The binder covered a surface of the bacterial enzyme 8-oxo-dGTP diphosphatase where tyrosine, leucine, methionine and proline side chains lie among loops carrying charged residues and accessible backbone groups.

Target sequence: MNHPSTMPNGHAIVRVTAAVIVKDGTILIAQRGRSDRMAGLWEFPGGKVEAGETPQQCLRRELCEELAMNADIGRHLGTSRYHYDHMSIELIAYRAYWDGQPFRLITHQDFCWVTPKQLADYAFTPADLPFVQLLASGSISLF

Starting minibinder, 65 residues: QKSPENFNGKEKIIYNTLKKIIKELEKMDLSDETKALLIEFKYYAEHGNFKAAIAYLIAILRLLQ

Predicted structure:
């Protein structure tokens, strides 16, 4: 997705949400779809914040669109940034509470429930890696 | 965490092949996305996690098409 830069040194910041969904001590991760630019890499479900919505509204919408999942958005877990030459991704992570009802993969090709230790076994998109490291280290309380 | 000096014979063969691929990719004029993936490819190859390394290599190759 292309977003215009406003200034060379103040380049555009794209806000992206990510959900940390927990079940029985595990975290939901999803594998990007086969038609995606980074197909096959793993991520936390979420998406780009659109005009006129809060990050929480964005995350609820994205979970519905990508997974057909109804979720309550809880506390902010952290914000990390990933820098490209002309833009940065600001990843805004929230604890999300899945309602336990069946969900399905609309855009992703696979999903897994993994412990924080198991996160190291998966190839994540670069933008998610700083947050993956925080989760894997136990630096973020999820319970 | 493994490093190349502790790789067994099969791991050394795999790593030496991946190293050649890394060197060729480093010569190319790569997009920012591809450069980010290359960083991860190198990291996992150097640490003996060849499954993850190959996943990043595949992602790189898809972007080069």
């Amino acid at each position: 997705m292309n977003h215009p830069s406003t200034m060379p040194n103040g380049h555009a910041i794209v806000r992206v949400t990510a959900a940390v969904i927990v079940k029985d001590g595990t975290i939901l991760i999803a594998q990007r779809g086969r038609s995606d630019r980074m197909a096959g890499l793993w991520e936390f479900p979420g998406g780009k914040v659109e005009a006129g919505e809060t990050p929480q509204q964005c995350l609820r919408r994205e979970l519905c669109e990508e997974l057909a999942m109804n979720a309550d958005i809880g506390r902010h877990l952290g914000t990390s940034r990933y820098h490209y030459d002309h833009m940065s991704i600001e990843l805004i992570a929230y604890r999300a509470y899945w309602d336990g009802q069946p969900f399905r993969l609309i855009t992703h090709q696979d999903f897994c429930w993994v412990t924080p230790k198991q996160l190291a076994d998966y190839a994540f998109t670069p933008a998610d890696l700083p947050f993956v490291q925080l989760l894997a280290s136990g630096s973020i309380s999820l319970f | 965490q493994k490093s190349p000096e502790n790789f067994n014979g099969k791991e050394k063969i795999i790593y030496n092949t991946l190293k050649k691929i890394i060197k060729e990719l480093e010569k190319m004029d790569l997009s920012d996305e591809t450069k980010a993936l290359l960083i991860e490819f190198k990291y996992y190859a150097e640490h003996g996690n060849f499954k993850a390394a190959i996943a990043y290599l595949i992602a790189i190759l898809r972007l080069l098409q």

The binder's second helix ran across target Y82, Y84, D85, P126 and L129, with binder E33 forming a salt bridge to target R37. Its third helix lay against target R37, A39, L41, A123 and F124. All structures were predicted, and each reported effect rests on a computed assessment of the interface, not a measurement.

## Trial 1: Along helix 2

D32->H + A36->G + L37->E changed three contacting residues. D32 had rested on target Y84 and D85, hydrogen bonding to the latter's backbone, while A36 touched target Y82 and P126, and L37 also met P126. The modelled interaction became much weaker, and the start remained the working design.

The variant could not be placed reliably on the target. Glycine may have loosened the helix, and glutamate probably suited the nonpolar proline poorly, but the effects could not be separated.

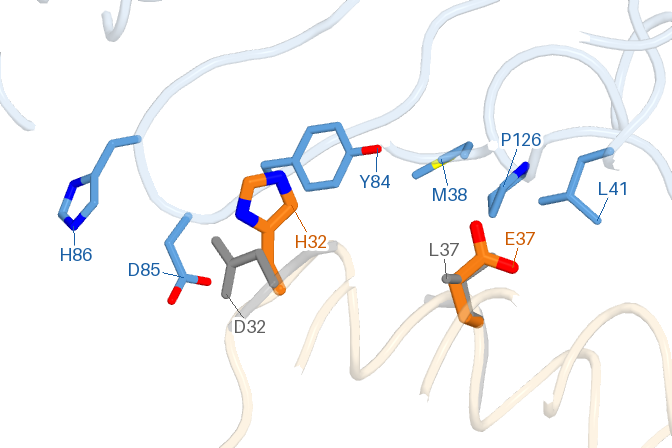
D32->H and L37->E overlaid on the earlier pose near target M38, L41, Y84, D85 and P126, with old side chains gray, new ones orange and target residues blue. Each close-up shows one of several predicted models, with close polar atoms joined by dashes; the description keeps to bonds found in a majority of the models.

## Trial 2: Helix 1

T17->I replaced a threonine that made no consistent contact with the target. The modelled interface was essentially unchanged, and the substitution was dropped. Isoleucine did not engage the target either, and a new hydrogen bond from binder D32 to the backbone of target H86 brought no evident benefit.

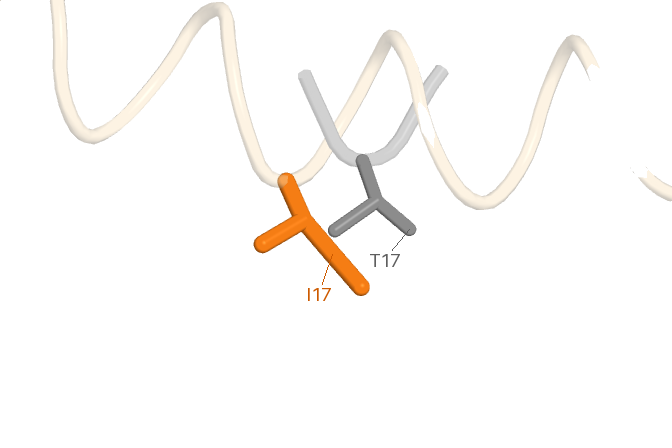
T17->I, with no target residue near enough to draw.

## Trial 3: The aspartate at 32

D32->S altered the helix 2 aspartate that lay against target Y84 and D85, close to the negative charge of D85. The modelled interaction got much stronger, and this became the working design.

Serine preserved the packing and the hydrogen bond to the D85 backbone. The likely gain was relief of repulsion between two carboxylates.

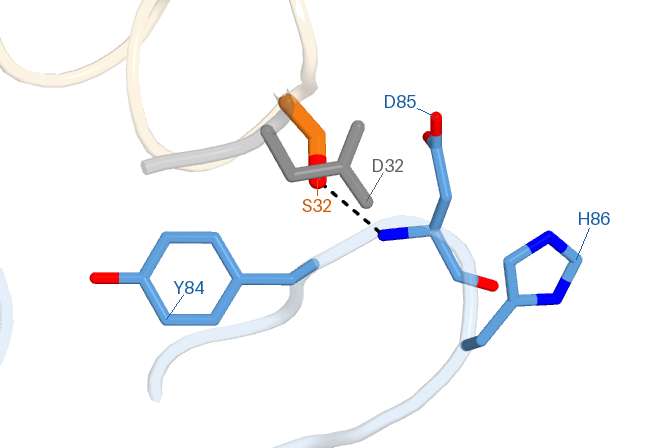
D32->S beside target Y84, D85 and H86.

## Trial 4: Position 40

Farther along helix 2, E40->Q changed a glutamate resting on target L129. It was computed to be favorable and was carried forward. Glutamine touched the same leucine, so the contacts alone offered no explanation, though a neutral amide is plausibly easier to hold against a hydrophobic side chain than a charge.

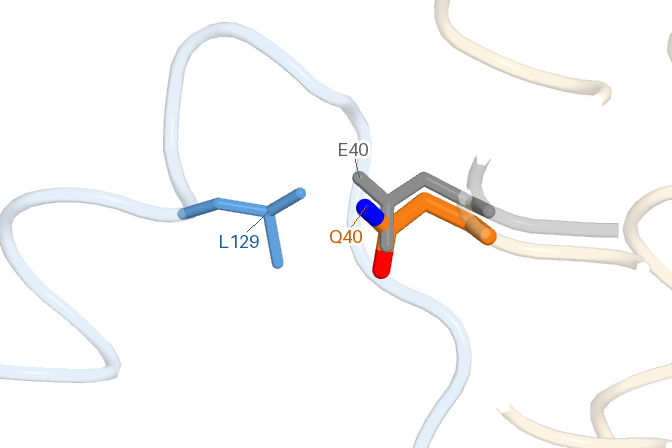
E40->Q next to target L129.

## Trial 5: Position 52

A52->W enlarged a helix 3 residue that sat against target A123. The modelled interface deteriorated sharply, so alanine stayed.

Tryptophan contacted target D121, Y122 and A123 and hydrogen bonded to the D121 backbone. However, binder Y44 and N49 lost their bonds to the backbone of target A120 and D121, respectively, and binder Y56 no longer packed against target F124. The bulky ring probably displaced its neighbors.

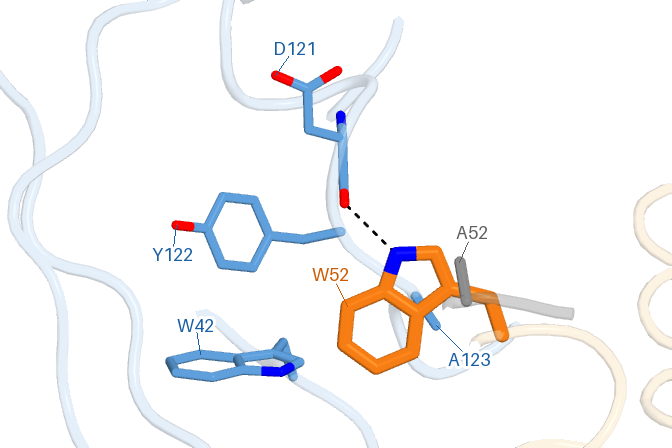
A52->W with target W42, D121, Y122 and A123.

## Trial 6: Positions 31, 32 and 49

S31->Y + S32->K + N49->S involved two separate sites. Loop residue S31 had grazed target D85, while S32 hydrogen bonded to D85 and packed against it and Y84. N49, in another loop, had bonded to the backbone of target D121. The combination was expected to hurt considerably and was not kept.

Y31 and K32 both touched target D85, but K32 lost the Y84 contact and bonded only through its own backbone. S49 had no consistent partner. Losses at either site could have been responsible.

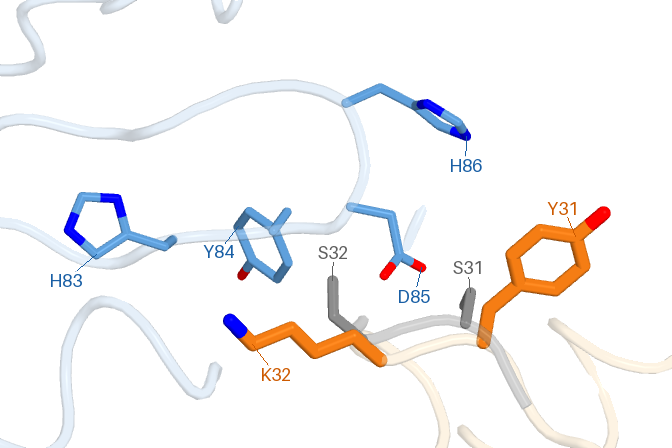
S31->Y and S32->K near target H83, Y84, D85 and H86.

## Trial 7: Positions 37, 44 and 62

L37->F + Y44->M + R62->N spanned both contacting helices. L37 had lain on target M38 and P126, Y44 had hydrogen bonded to the backbone of target A120 and Y122, and R62 had brushed target A39. Computed to be strongly unfavorable, the set was discarded.

F37 additionally reached target L41, M44 lost the hydrogen bonds, and N62 only skimmed target R37. Binder S32, E33 and A59 each lost packing. Crowding by phenylalanine and loss of the tyrosine hydroxyl were both plausible causes.

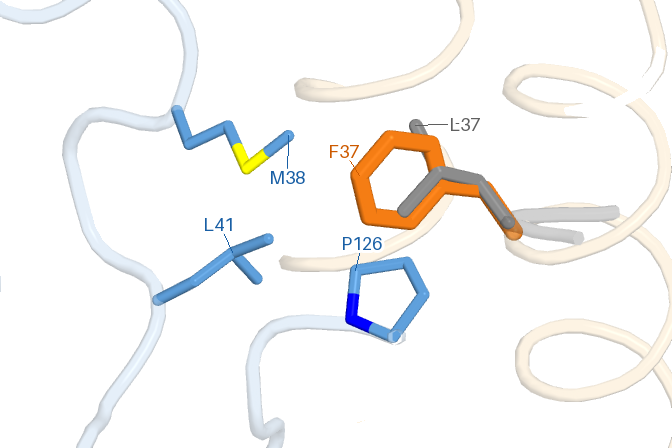
L37->F among target M38, L41 and P126.

## Trial 8: The arginine at 62

R62->F replaced the helix 3 arginine that lightly touched target A39. The modelled interaction weakened greatly, and arginine was retained.

Phenylalanine found no regular contact. So small a loss did not explain the result, although a hydrophobic ring may have been poorly suited to this peripheral position.

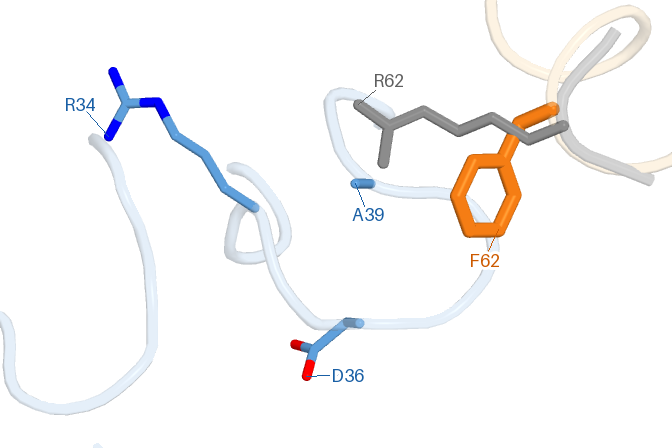
R62->F with target R34, D36 and A39.

## Trial 9: Position 63

Near the end of helix 3, L63->Y changed a leucine lying against target R37. The modelled interface deteriorated, leaving the working design as it was.

Tyrosine touched target R37 and M38, but binder E33 lost its salt bridge to the former and its packing on the latter. Binder Y44 also lost its bond to target A120. The new side chain may have competed with E33 for this loop.

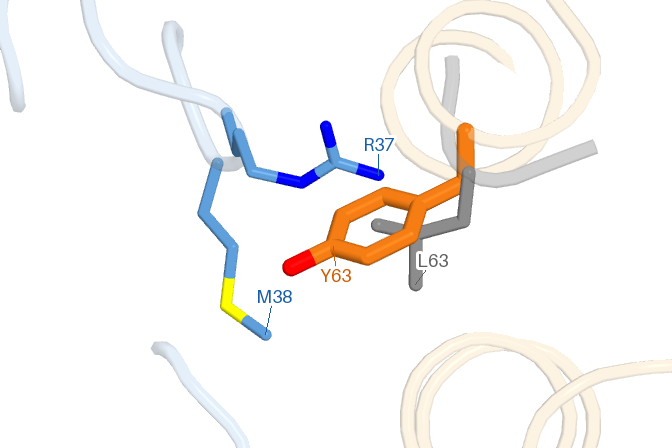
L63->Y beside target R37 and M38.

## Trial 10: Position 59

A59->V added two methyl groups to a helix 3 residue in contact with target L41. The substitution was expected to help, and it joined the working design. Valine held on to L41 and also reached target M38, probably filling a small hydrophobic gap without disturbing its neighbors.

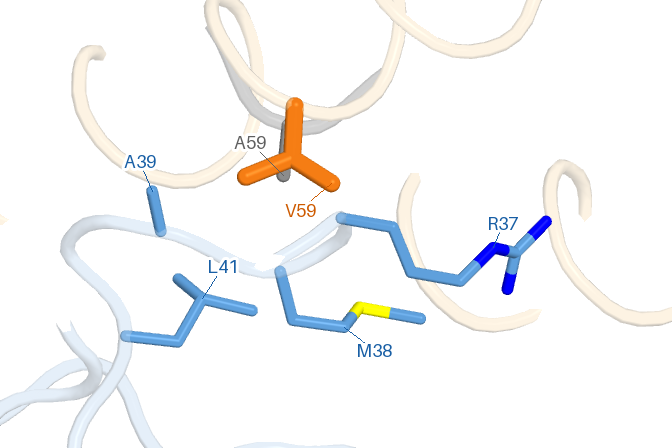
A59->V with target R37, M38, A39 and L41.

## Trial 11: Positions 44, 49 and 63

Y44->K + N49->V + L63->F came next. Y44 had bonded to the backbone of target A120 and Y122, and N49 to that of target D121, while L63 now only grazed target R37. The modelled interface improved, and all three were carried forward.

K44 kept the bond to target A120, V49 traded its hydrogen bond for packing against target D121, and F63 lay on target R37 and M38. Binder A52 gained contact with target Y122, while binder L37 lost target M38. Unlike Y63 earlier, F63 coexisted with the E33 salt bridge, perhaps because it lacks the hydroxyl. No single substitution could be credited, however.

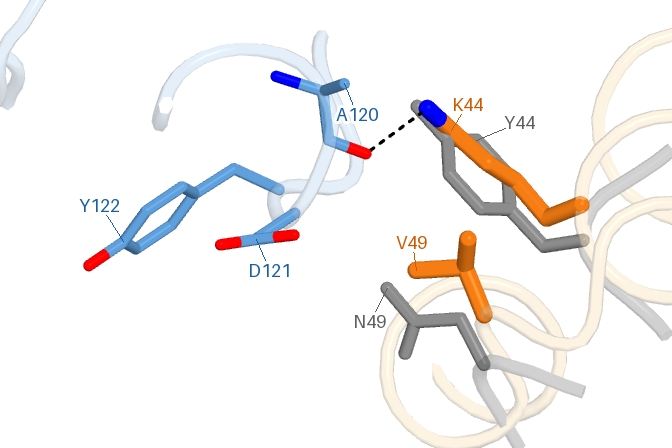
Y44->K and N49->V along target A120, D121 and Y122.

## Trial 12: The loop at 49

V49->M lengthened the loop residue resting on target D121. The modelled interaction got weaker, so valine remained. Methionine merely brushed target A120, and binder A52 lost its contact with target Y122. The compact, branched valine probably seated this loop better than a long, flexible chain.

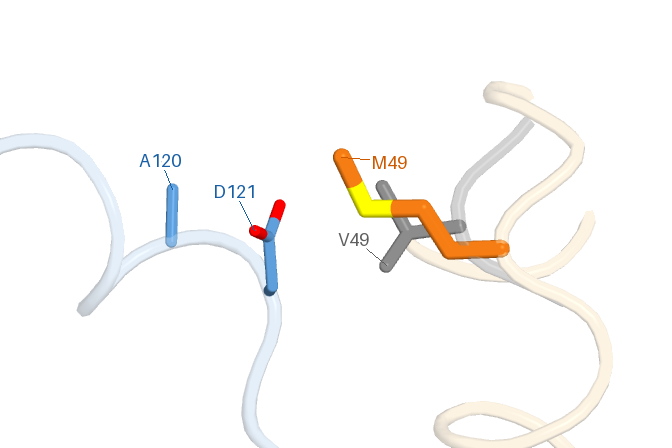
V49->M near target A120 and D121.

## Trial 13: An amide at 32

S32->N replaced the serine that touched target Y84 and D85 and bonded to the D85 backbone. It was computed to be about neutral, and serine was kept. Asparagine showed only a hydrogen bond from its own backbone to D85, suggesting that serine's particular contacts were dispensable.

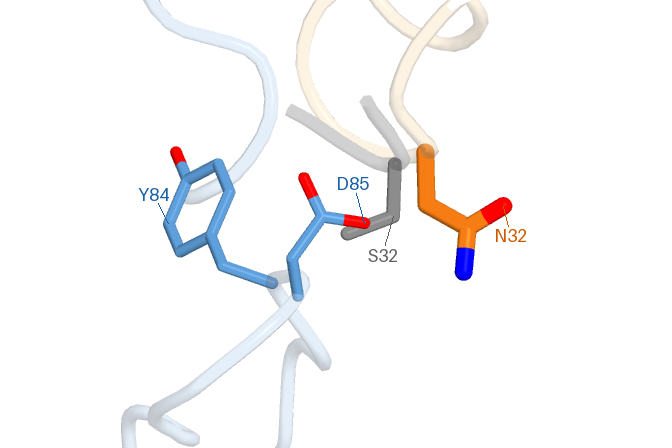
S32->N beside target Y84 and D85.

## Trial 14: A branched residue at 32

S32->V removed the hydroxyl from the same site against target Y84 and D85. The modelled interface held level, and the working design did not change.

Valine packed against D85 and bonded to it through the binder backbone. With serine, asparagine and valine performing alike, the absence of negative charge seemed to matter most here.

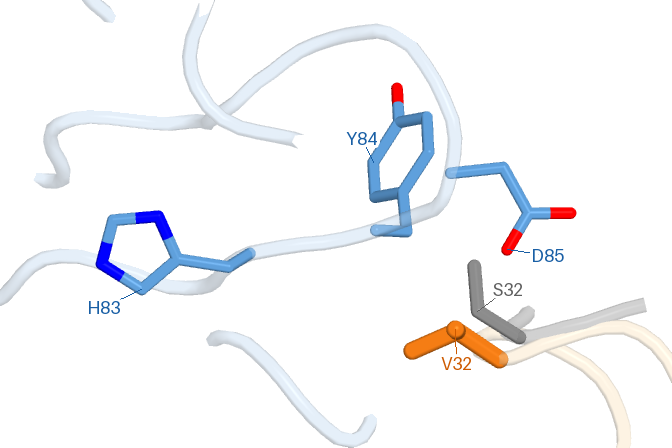
S32->V with target H83, Y84 and D85.

## Trial 15: Histidine at 62

R62->H changed an arginine that by now skimmed target D36, R37 and A39. The modelled interaction stayed much the same, and the substitution was not adopted.

Histidine made no persistent contact, though binder E33 gained packing on target R37, and binder L37 on target M38. Arginine itself thus appeared unnecessary, and the contrast with phenylalanine, in an earlier background, may reflect histidine's polarity.

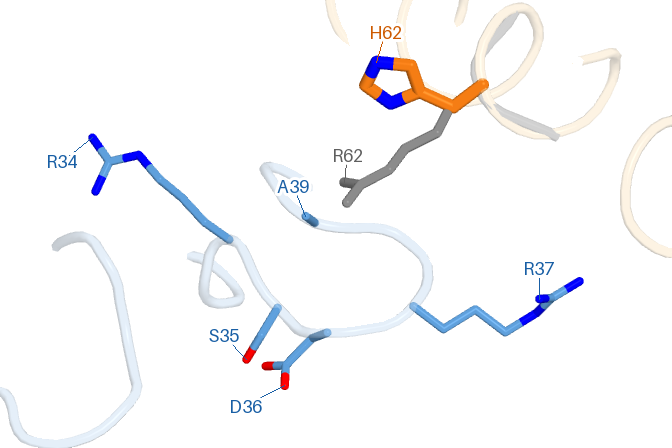
R62->H near target R34, S35, D36, R37 and A39.

## Trial 16: Positions 33, 56 and 62

E33->M + Y56->W + R62->F altered both contacting helices. E33 had paired with target R37 and touched M38 and Y84. Y56 had packed against target L41, A123 and F124, bonding to the F124 backbone, while R62 made only glancing contacts. The modelled interface deteriorated severely, and the set was rejected.

No reliable binding arrangement emerged. Removing the salt bridge and the tyrosine hydroxyl may have contributed, but R62->F had already been strongly unfavorable alone, so the cost of the other two remained unknown.

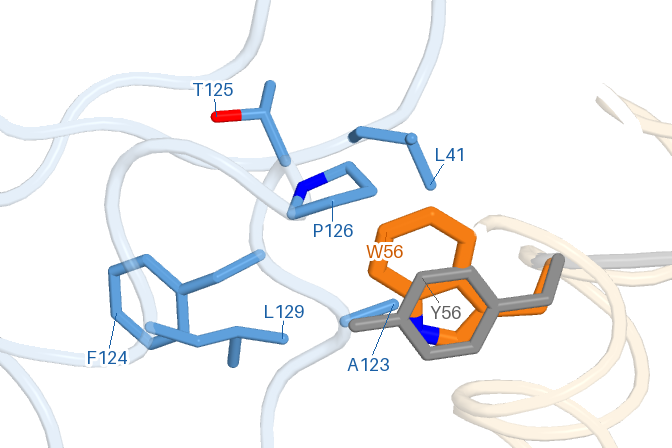
Y56->W overlaid on the earlier pose among target L41, A123, F124, P126 and L129.

## The resulting design

The best design came from trial 11 and carried D32->S + E40->Q + Y44->K + N49->V + A59->V + L63->F. Its interface was predicted with confidence, and its modelled interaction was much stronger than that of the start.

Final sequence: QKSPENFNGKEKIIYNTLKKIIKELEKMDLSSETKALLIQFKYKAEHGVFKAAIAYLIVILRFLQ

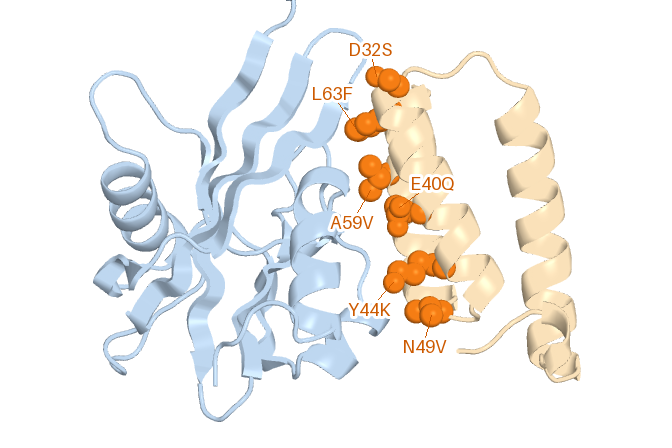
The whole final complex, with the target pale blue, the binder pale orange and side chains that differ from the start as orange spheres.

## What the predictions favored

On binder helix 2, the predictions favored a small or modest uncharged residue at 32, beside target D85, and neutral glutamine over glutamate at 40, against target L129. Binder E33 paired with target R37, and binder A36 and L37 covered target P126. On helix 3, Y56 spanned target L41, A123 and F124. These last four binder positions were changed only in combinations, so their individual importance was inferred from contacts.

Side-chain size also mattered. The models preferred valine to alanine at binder 59, against target M38 and L41, but alanine to tryptophan at 52 and valine to methionine at 49. A hydrogen bond donor at 44 for the target A120 backbone and phenylalanine at 63 over target R37 and M38 belonged to the best combination. The predictions argued against negative charge at binder 32 or 40, a bulky ring at 52, phenylalanine at 62, and tyrosine at 63, where added contact came at the expense of the salt bridge to target R37.